The target is a DUF861 domain-containing protein from Paracoccaceae, and the sequence used may be a single domain of it.

Target sequence: MIDFSSFPALVTMDLGPLEAKPTSFEGHQREAAVSLYSSPDGRVDMGVWECTPGRFRADRSKSSEFCHILTGLVALSHGDGRIEHFGPGDAFNLPLGWKGEWQVIEHVRKVYVAVEG

Starting design, a 93-residue minibinder: NDSELARARRRMLFQLRRVRNDYEIIAEEYREGGASGKIDRRALRAVIRSLEALIGQAERFAEKNGGDELFYEAIAEVEALLEEIEEVFEASQ

The site combines target strands, which present S35, L36, S38, D45, R57, D59 and Y112, with loops that include K21, P22, T23, S39 and P40. The binder lays its first helix across this surface, while its second helix approaches the P22 loop. All structures and binding outcomes here come from computation, with no experimental measurement behind them.

Each trial makes one mutation in the working design, meaning the best design so far, and is compared with it. Mutations are always in the binder.

## Trial 1: R10I

Binder R10, in the first helix, hydrogen bonds to the backbone of target S38 and S39 and rests against both serines and P40. Introduced into the working design, R10I produces a large predicted loss in binding. The variant has no reliable bound model, so its contacts cannot be read. Isoleucine's side chain is short and cannot donate hydrogen bonds, which probably leaves that stretch of target backbone without a partner. R10 stays.

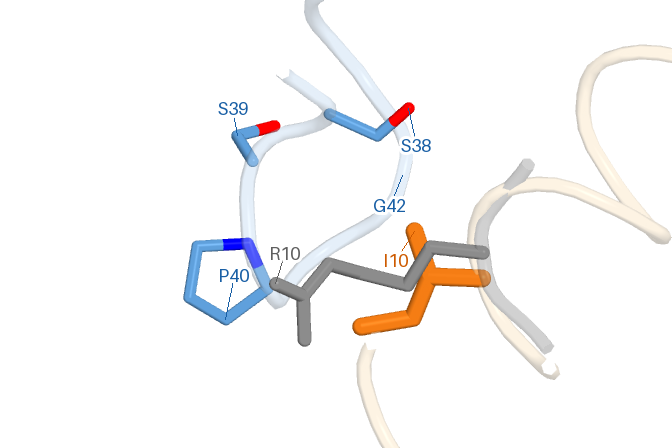
R10I beside target S38, S39, P40 and G42, with the old side chain in gray, the new one in orange and target residues in blue. The close-ups each come from a single predicted structure, whose polar contacts are dashed; a bond that most other predictions lack is treated as absent in the text.

## Trial 2: I25V

Binder I25, further along the first helix, sits among target T23, R57, A58 and D59. The modelled interaction of the I25V variant loses strength against the working design.

Valine reaches the same residues, but contacts shift elsewhere. Binder F14 picks up target S35 and binder E24 settles against target D59 and K62, while binder R10 loses its hydrogen bonds to target S38 and S39 and its packing with S39. With one carbon fewer, valine may fill the space less well and let the helix shift. I25 is retained.

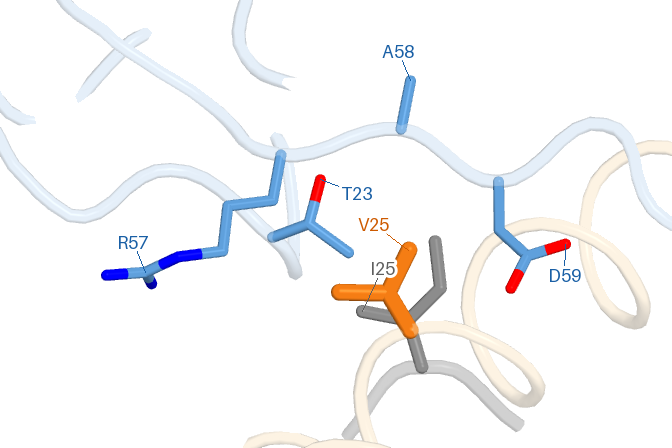
I25V with target T23, R57, A58 and D59.

## Trial 3: R49A

Binder R49, in the second helix, forms a salt bridge with target E19. On evaluation, the R49A binder is predicted to bind about as strongly as the working design. Alanine makes no lasting contact with the target, so the bridge seems to be worth little, as is common for charge pairs that water can compete with. The mutation is not adopted.

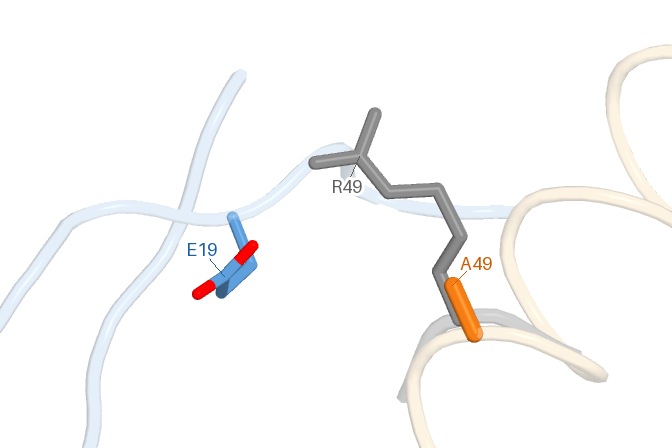
R49A and target E19.

## Trial 4: I25W

Tryptophan replaces the binder isoleucine that lies against target T23, R57, A58 and D59. The I25W variant is dropped, with far worse predicted binding. No dependable placement on the target emerges. The rigid double ring is probably too large for a space that accommodates isoleucine.

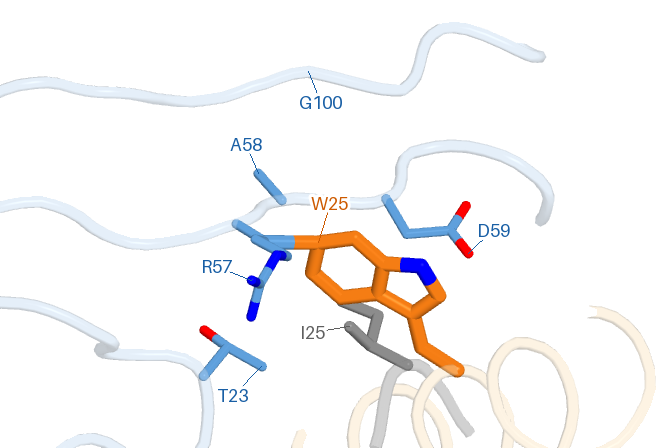
I25W among target T23, R57, A58, D59 and G100.

## Trial 5: I25F

Phenylalanine puts a single ring at the same binder position, between target T23 and the R57 to D59 strand. As a result of I25F, predicted affinity decreases sharply, and the bound arrangement is again uncertain. Taken with valine and tryptophan, this suggests a close fit in size and shape, in which a smaller side chain underfills the space and aromatic rings crowd it. I25 stays.

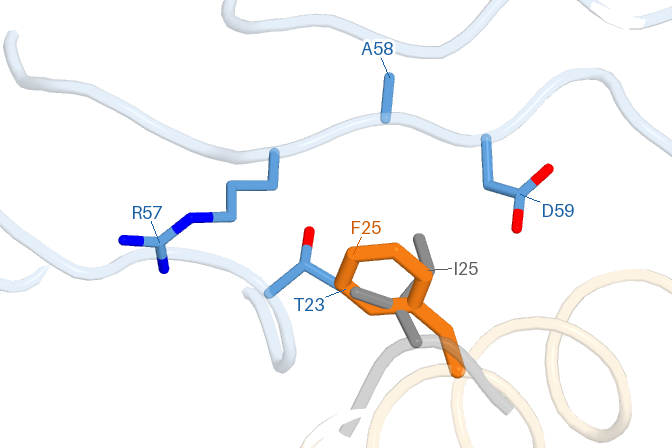
I25F with target T23, R57, A58 and D59.

## Trial 6: A46F

Binder A46, in the second helix, rests its methyl group on target P22. Placed in the working design, A46F produces a large loss in computed binding.

The ring reaches target A20 as well as P22, and binder F14 gains contact with target S35. However, binder R10 loses its hydrogen bond and packing with target S39, and binder R11 loses its hydrogen bond to the target S35 backbone. Bulk at this spot may lever the binder away from distant contacts. The mutation is discarded.

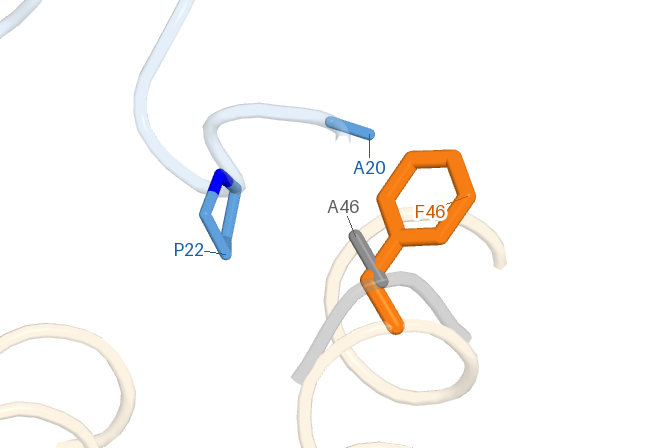
A46F next to target A20 and P22.

## Trial 7: A46S

Serine adds a hydroxyl to the binder methyl group that meets target P22. The interaction made by the A46S variant is predicted to lose strength against the working design. Serine keeps the P22 contact and adds a hydrogen bond to the target A20 backbone. That bond may not repay the cost of pulling a polar group out of water beside the proline ring. A46 remains.

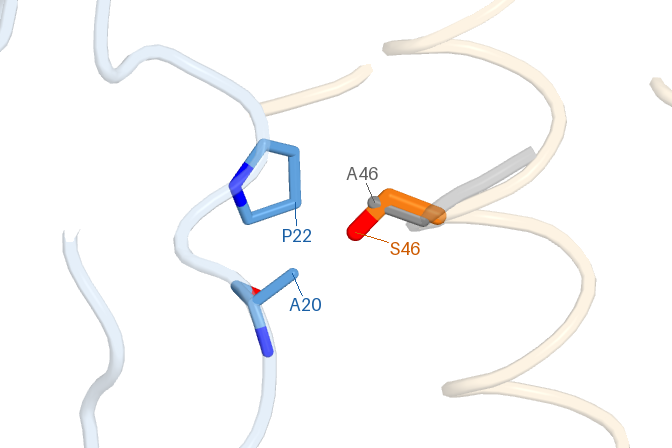
A46S next to target A20 and P22.

## Trial 8: D22L

Binder D22, in the first helix, forms a salt bridge with target K21 and lies against target P22 and T23, although it is also near the like charge of target E31. The D22L binder is predicted to bind far more weakly than the working design, and the model cannot place it with confidence. Leucine removes the possible repulsion but also the bridge, and it is bulkier. The aspartate's pairing and compact fit probably outweigh its unfavorable neighbor, so D22 stays.

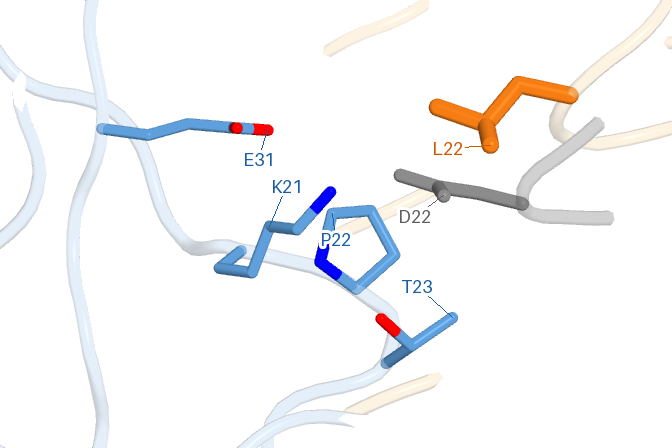
D22L, with the variant laid onto the earlier design's pose, near target K21, P22, T23 and E31.

## Trial 9: R10M

Methionine offers a long, flexible, uncharged replacement for the binder arginine that engages target S38, S39 and P40. The R10M variant is dropped, since its computed binding is far worse. It too lacks a trustworthy bound model. With both a branched and a long hydrophobic side chain faring badly, the likely requirement is arginine's charged, hydrogen-bonding tip.

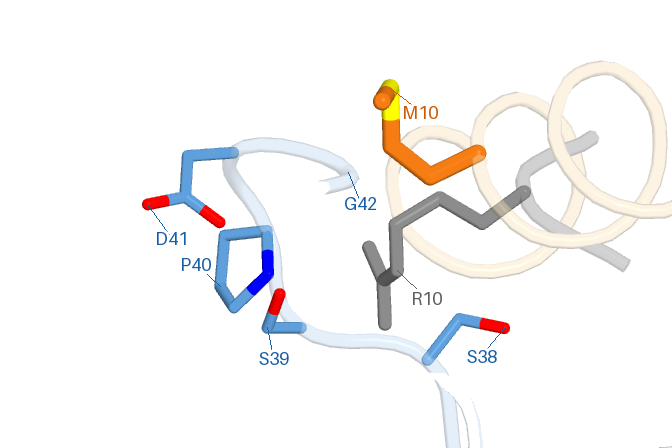
R10M beside target S38, S39, P40, D41 and G42.

## Trial 10: A46Q

Glutamine brings a longer polar side chain to the binder position resting on target P22. With A46Q, expected affinity decreases. Glutamine touches target A20 and P22, but the salt bridge between binder D22 and target K21 disappears. The extra length may disturb how this target loop sits against the two helices. Alanine is kept.

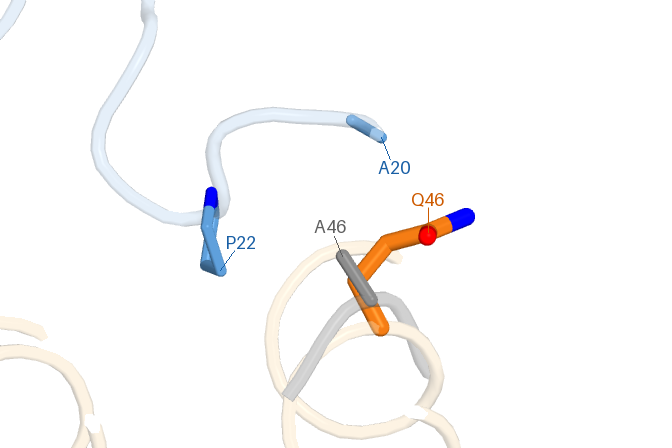
A46Q next to target A20 and P22.

## Trial 11: A43G

Binder A43, about a helical turn before A46, only grazes target P22. Introduced into the working design, A43G produces a predicted gain in binding. Glycine is just as marginally in touch with P22, and the contacts do not explain the gain. Removing the methyl group might let the helix settle more comfortably by the loop, but that is conjecture. A43G becomes part of the working design.

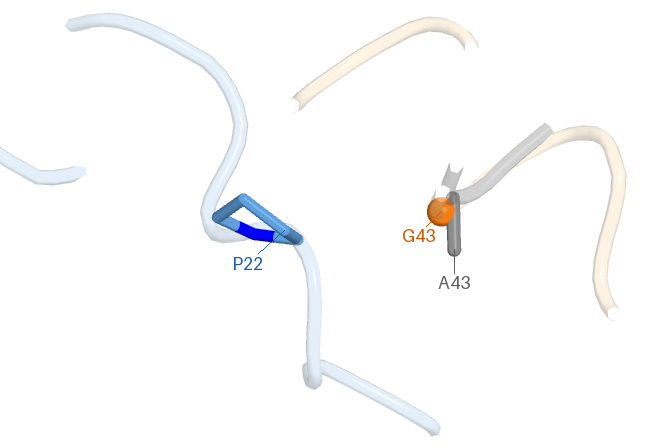
A43G and target P22.

## Trial 12: V47L

Binder V47, in the second helix, also lies against target P22. The modelled interaction of the V47L variant loses strength against the working design. Leucine keeps the same contact and adds no new one, so the contacts leave the cause open. Its longer side chain may simply fit less neatly around the proline. V47 stays.

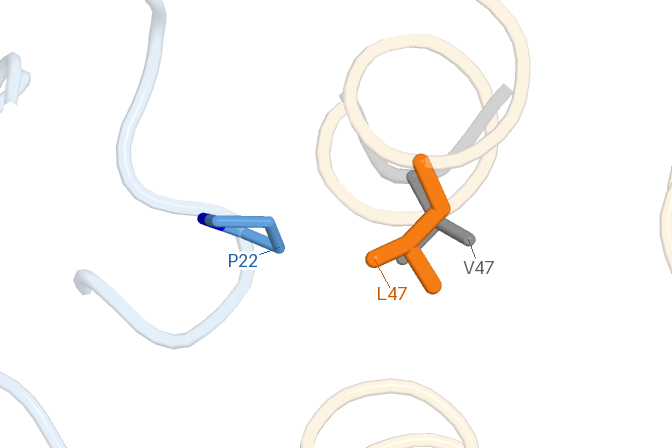
V47L and target P22.

## Trial 13: I26R

Binder I26 meets target P22 from the first helix. On evaluation, the I26R binder is expected to bind far more weakly than the working design, and no convincing complex is found. Arginine probably spoils a nonpolar contact with the proline ring, and it may also bring positive charge close to target R57. I26 is retained.

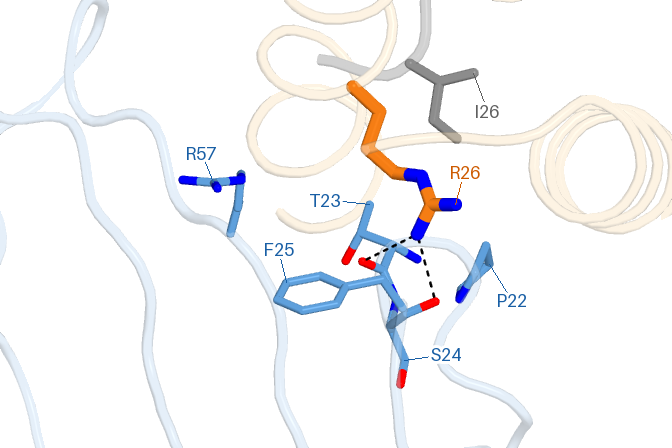
I26R near target P22, T23, S24, F25 and R57.

## Trial 14: F14A

Binder F14, in the first helix, lies across target D45, Y112 and A114. The F14A variant is a keeper, predicted to bind the target better.

Alanine retains only the D45 contact. One turn along the helix, however, binder R18 now forms a salt bridge with target D45 and a hydrogen bond to target Y112. The phenyl ring probably covered polar groups that it could not satisfy, and removing it lets the arginine reach them. The working design now carries A43G and F14A.

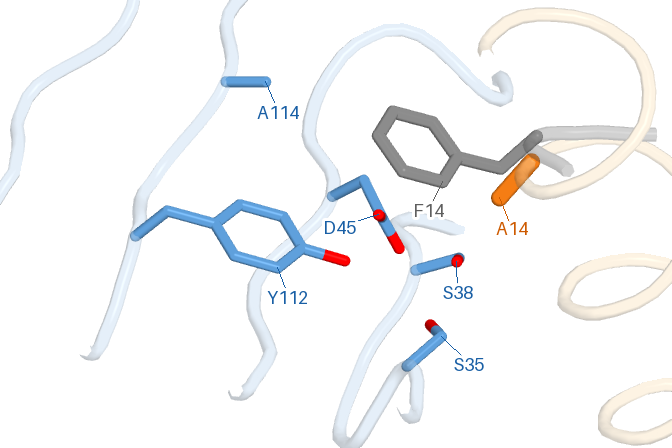
F14A with target S35, S38, D45, Y112 and A114.

## Trial 15: A35P

Binder A35 lies in the loop between the first two helices and has no persistent target contact. After A35P, predicted affinity holds about level. Proline makes no lasting contact either, and any stiffening of the loop seems to matter little to the interface. The mutation is not carried forward.

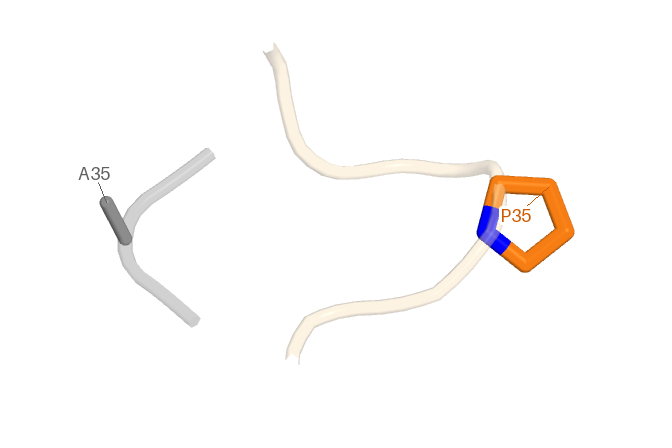
A35P, with the old binder laid onto the new pose and no target residue close enough to draw.

## Trial 16: A14G

Binder A14 touches target D45 with its methyl group. Introduced into the working design, A14G produces a loss in computed binding.

Glycine makes no stable target contact. Binder R18 gains packing with target A33, but binder R10 leaves target P40, and the hydrogen bonds from binder R11 to target L36 and from binder N21 to target D59 are lost. Alanine seems to balance two needs: it leaves room that phenylalanine takes up, yet supplies packing and helical stability that glycine lacks. A14 stays.

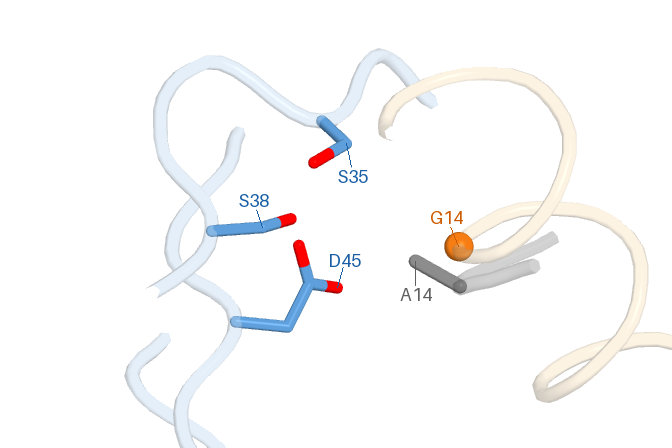
A14G with target S35, S38 and D45.

## Trial 17: G33T

Binder G33, in the same loop as A35, has no regular contact with the target. The interaction made by the G33T variant roughly keeps the predicted strength of the working design. Threonine also stays clear of the target. Binder R11 loses its hydrogen bonds to the target S35 and L36 backbone, a distant change with no evident cause, which suggests that these bonds are not decisive alone. The working design is unchanged.

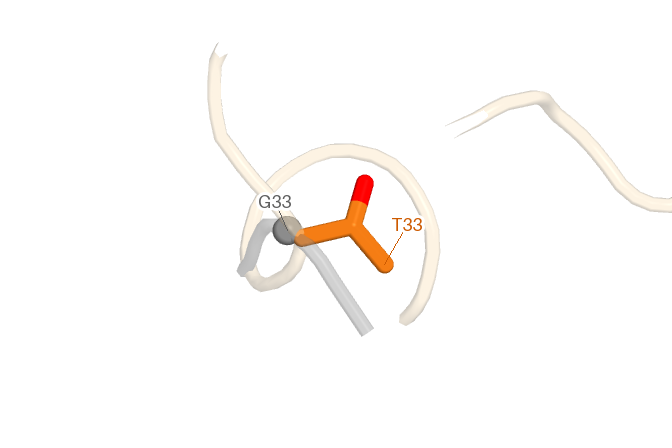
G33T, with no target residue close enough to draw.

## Trial 18: A46Y

In the working design, binder A46 now touches target A20 as well as P22. The A46Y binder is predicted to bind far more weakly than that design. Tyrosine contacts the same two residues, while binder R10 loses target P40 and binder R11 loses both its hydrogen bond and its packing with target S35. As with phenylalanine, a ring here appears to displace the first helix. A46 stays.

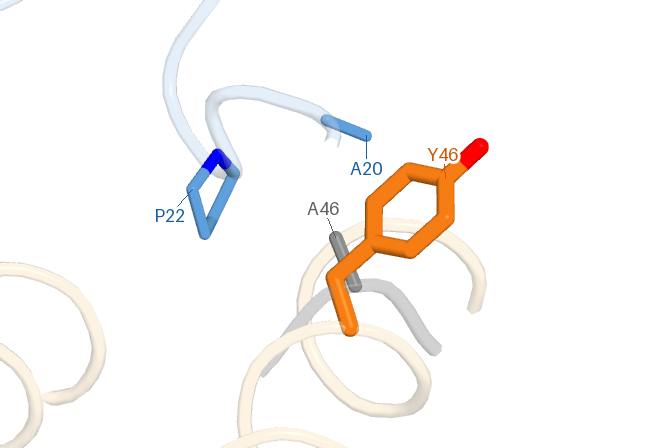
A46Y next to target A20 and P22.

## The resulting design

The best design carries F14A and A43G. It is predicted to bind far better than the starting design, and its interface is modelled with confidence.

Final sequence: NDSELARARRRMLAQLRRVRNDYEIIAEEYREGGASGKIDRRGLRAVIRSLEALIGQAERFAEKNGGDELFYEAIAEVEALLEEIEEVFEASQ

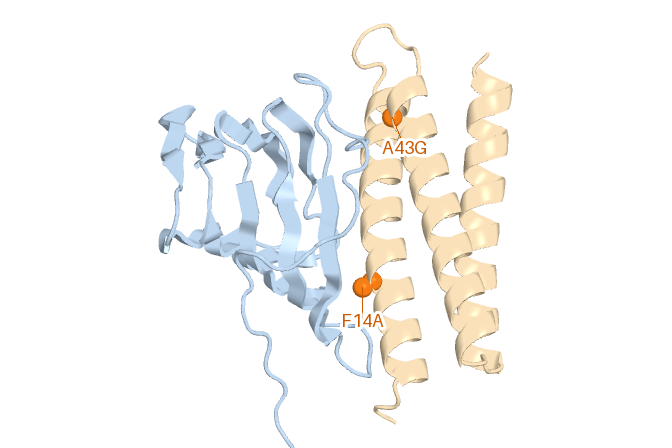
The whole final complex, with the target in pale blue, the binder in pale orange and the side chains that differ from the start as orange spheres.

## What the predictions favor

At one end of the site, the predictions favor arginine at binder position 10, where it hydrogen bonds to the target S38 backbone and lies against P40. Alanine suits binder position 14, apparently by leaving R18 free to engage target D45 and Y112 while still supporting the helix.

Around target P22, they favor a compact, mostly nonpolar cradle of binder I26, A46 and V47, with glycine preferred to alanine at position 43 for unclear reasons. Binder D22 supplies an acidic partner for target K21, and binder I25 is the best fit tried between target T23 and the R57 to D59 strand.

The final model also has binder R11, R17 and N21 bonding to target backbone, and binder E24, E28 and E29 pairing with target K62, K99 and R57, respectively. These binder positions are not mutated here, so their individual worth is unknown. Binder R49 and loop positions 33 and 35 tolerate the changes tried.

The predictions argue against hydrophobic replacements for binder R10 or D22, arginine at 26, aromatic rings at 14, 25 or 46, polar or longer side chains at 46, and leucine at 47. Trimming too far, to valine at 25 or glycine at 14, is also disfavored. Overall, the models prefer closely fitted side chains that leave the binder's polar groups within reach of their target partners.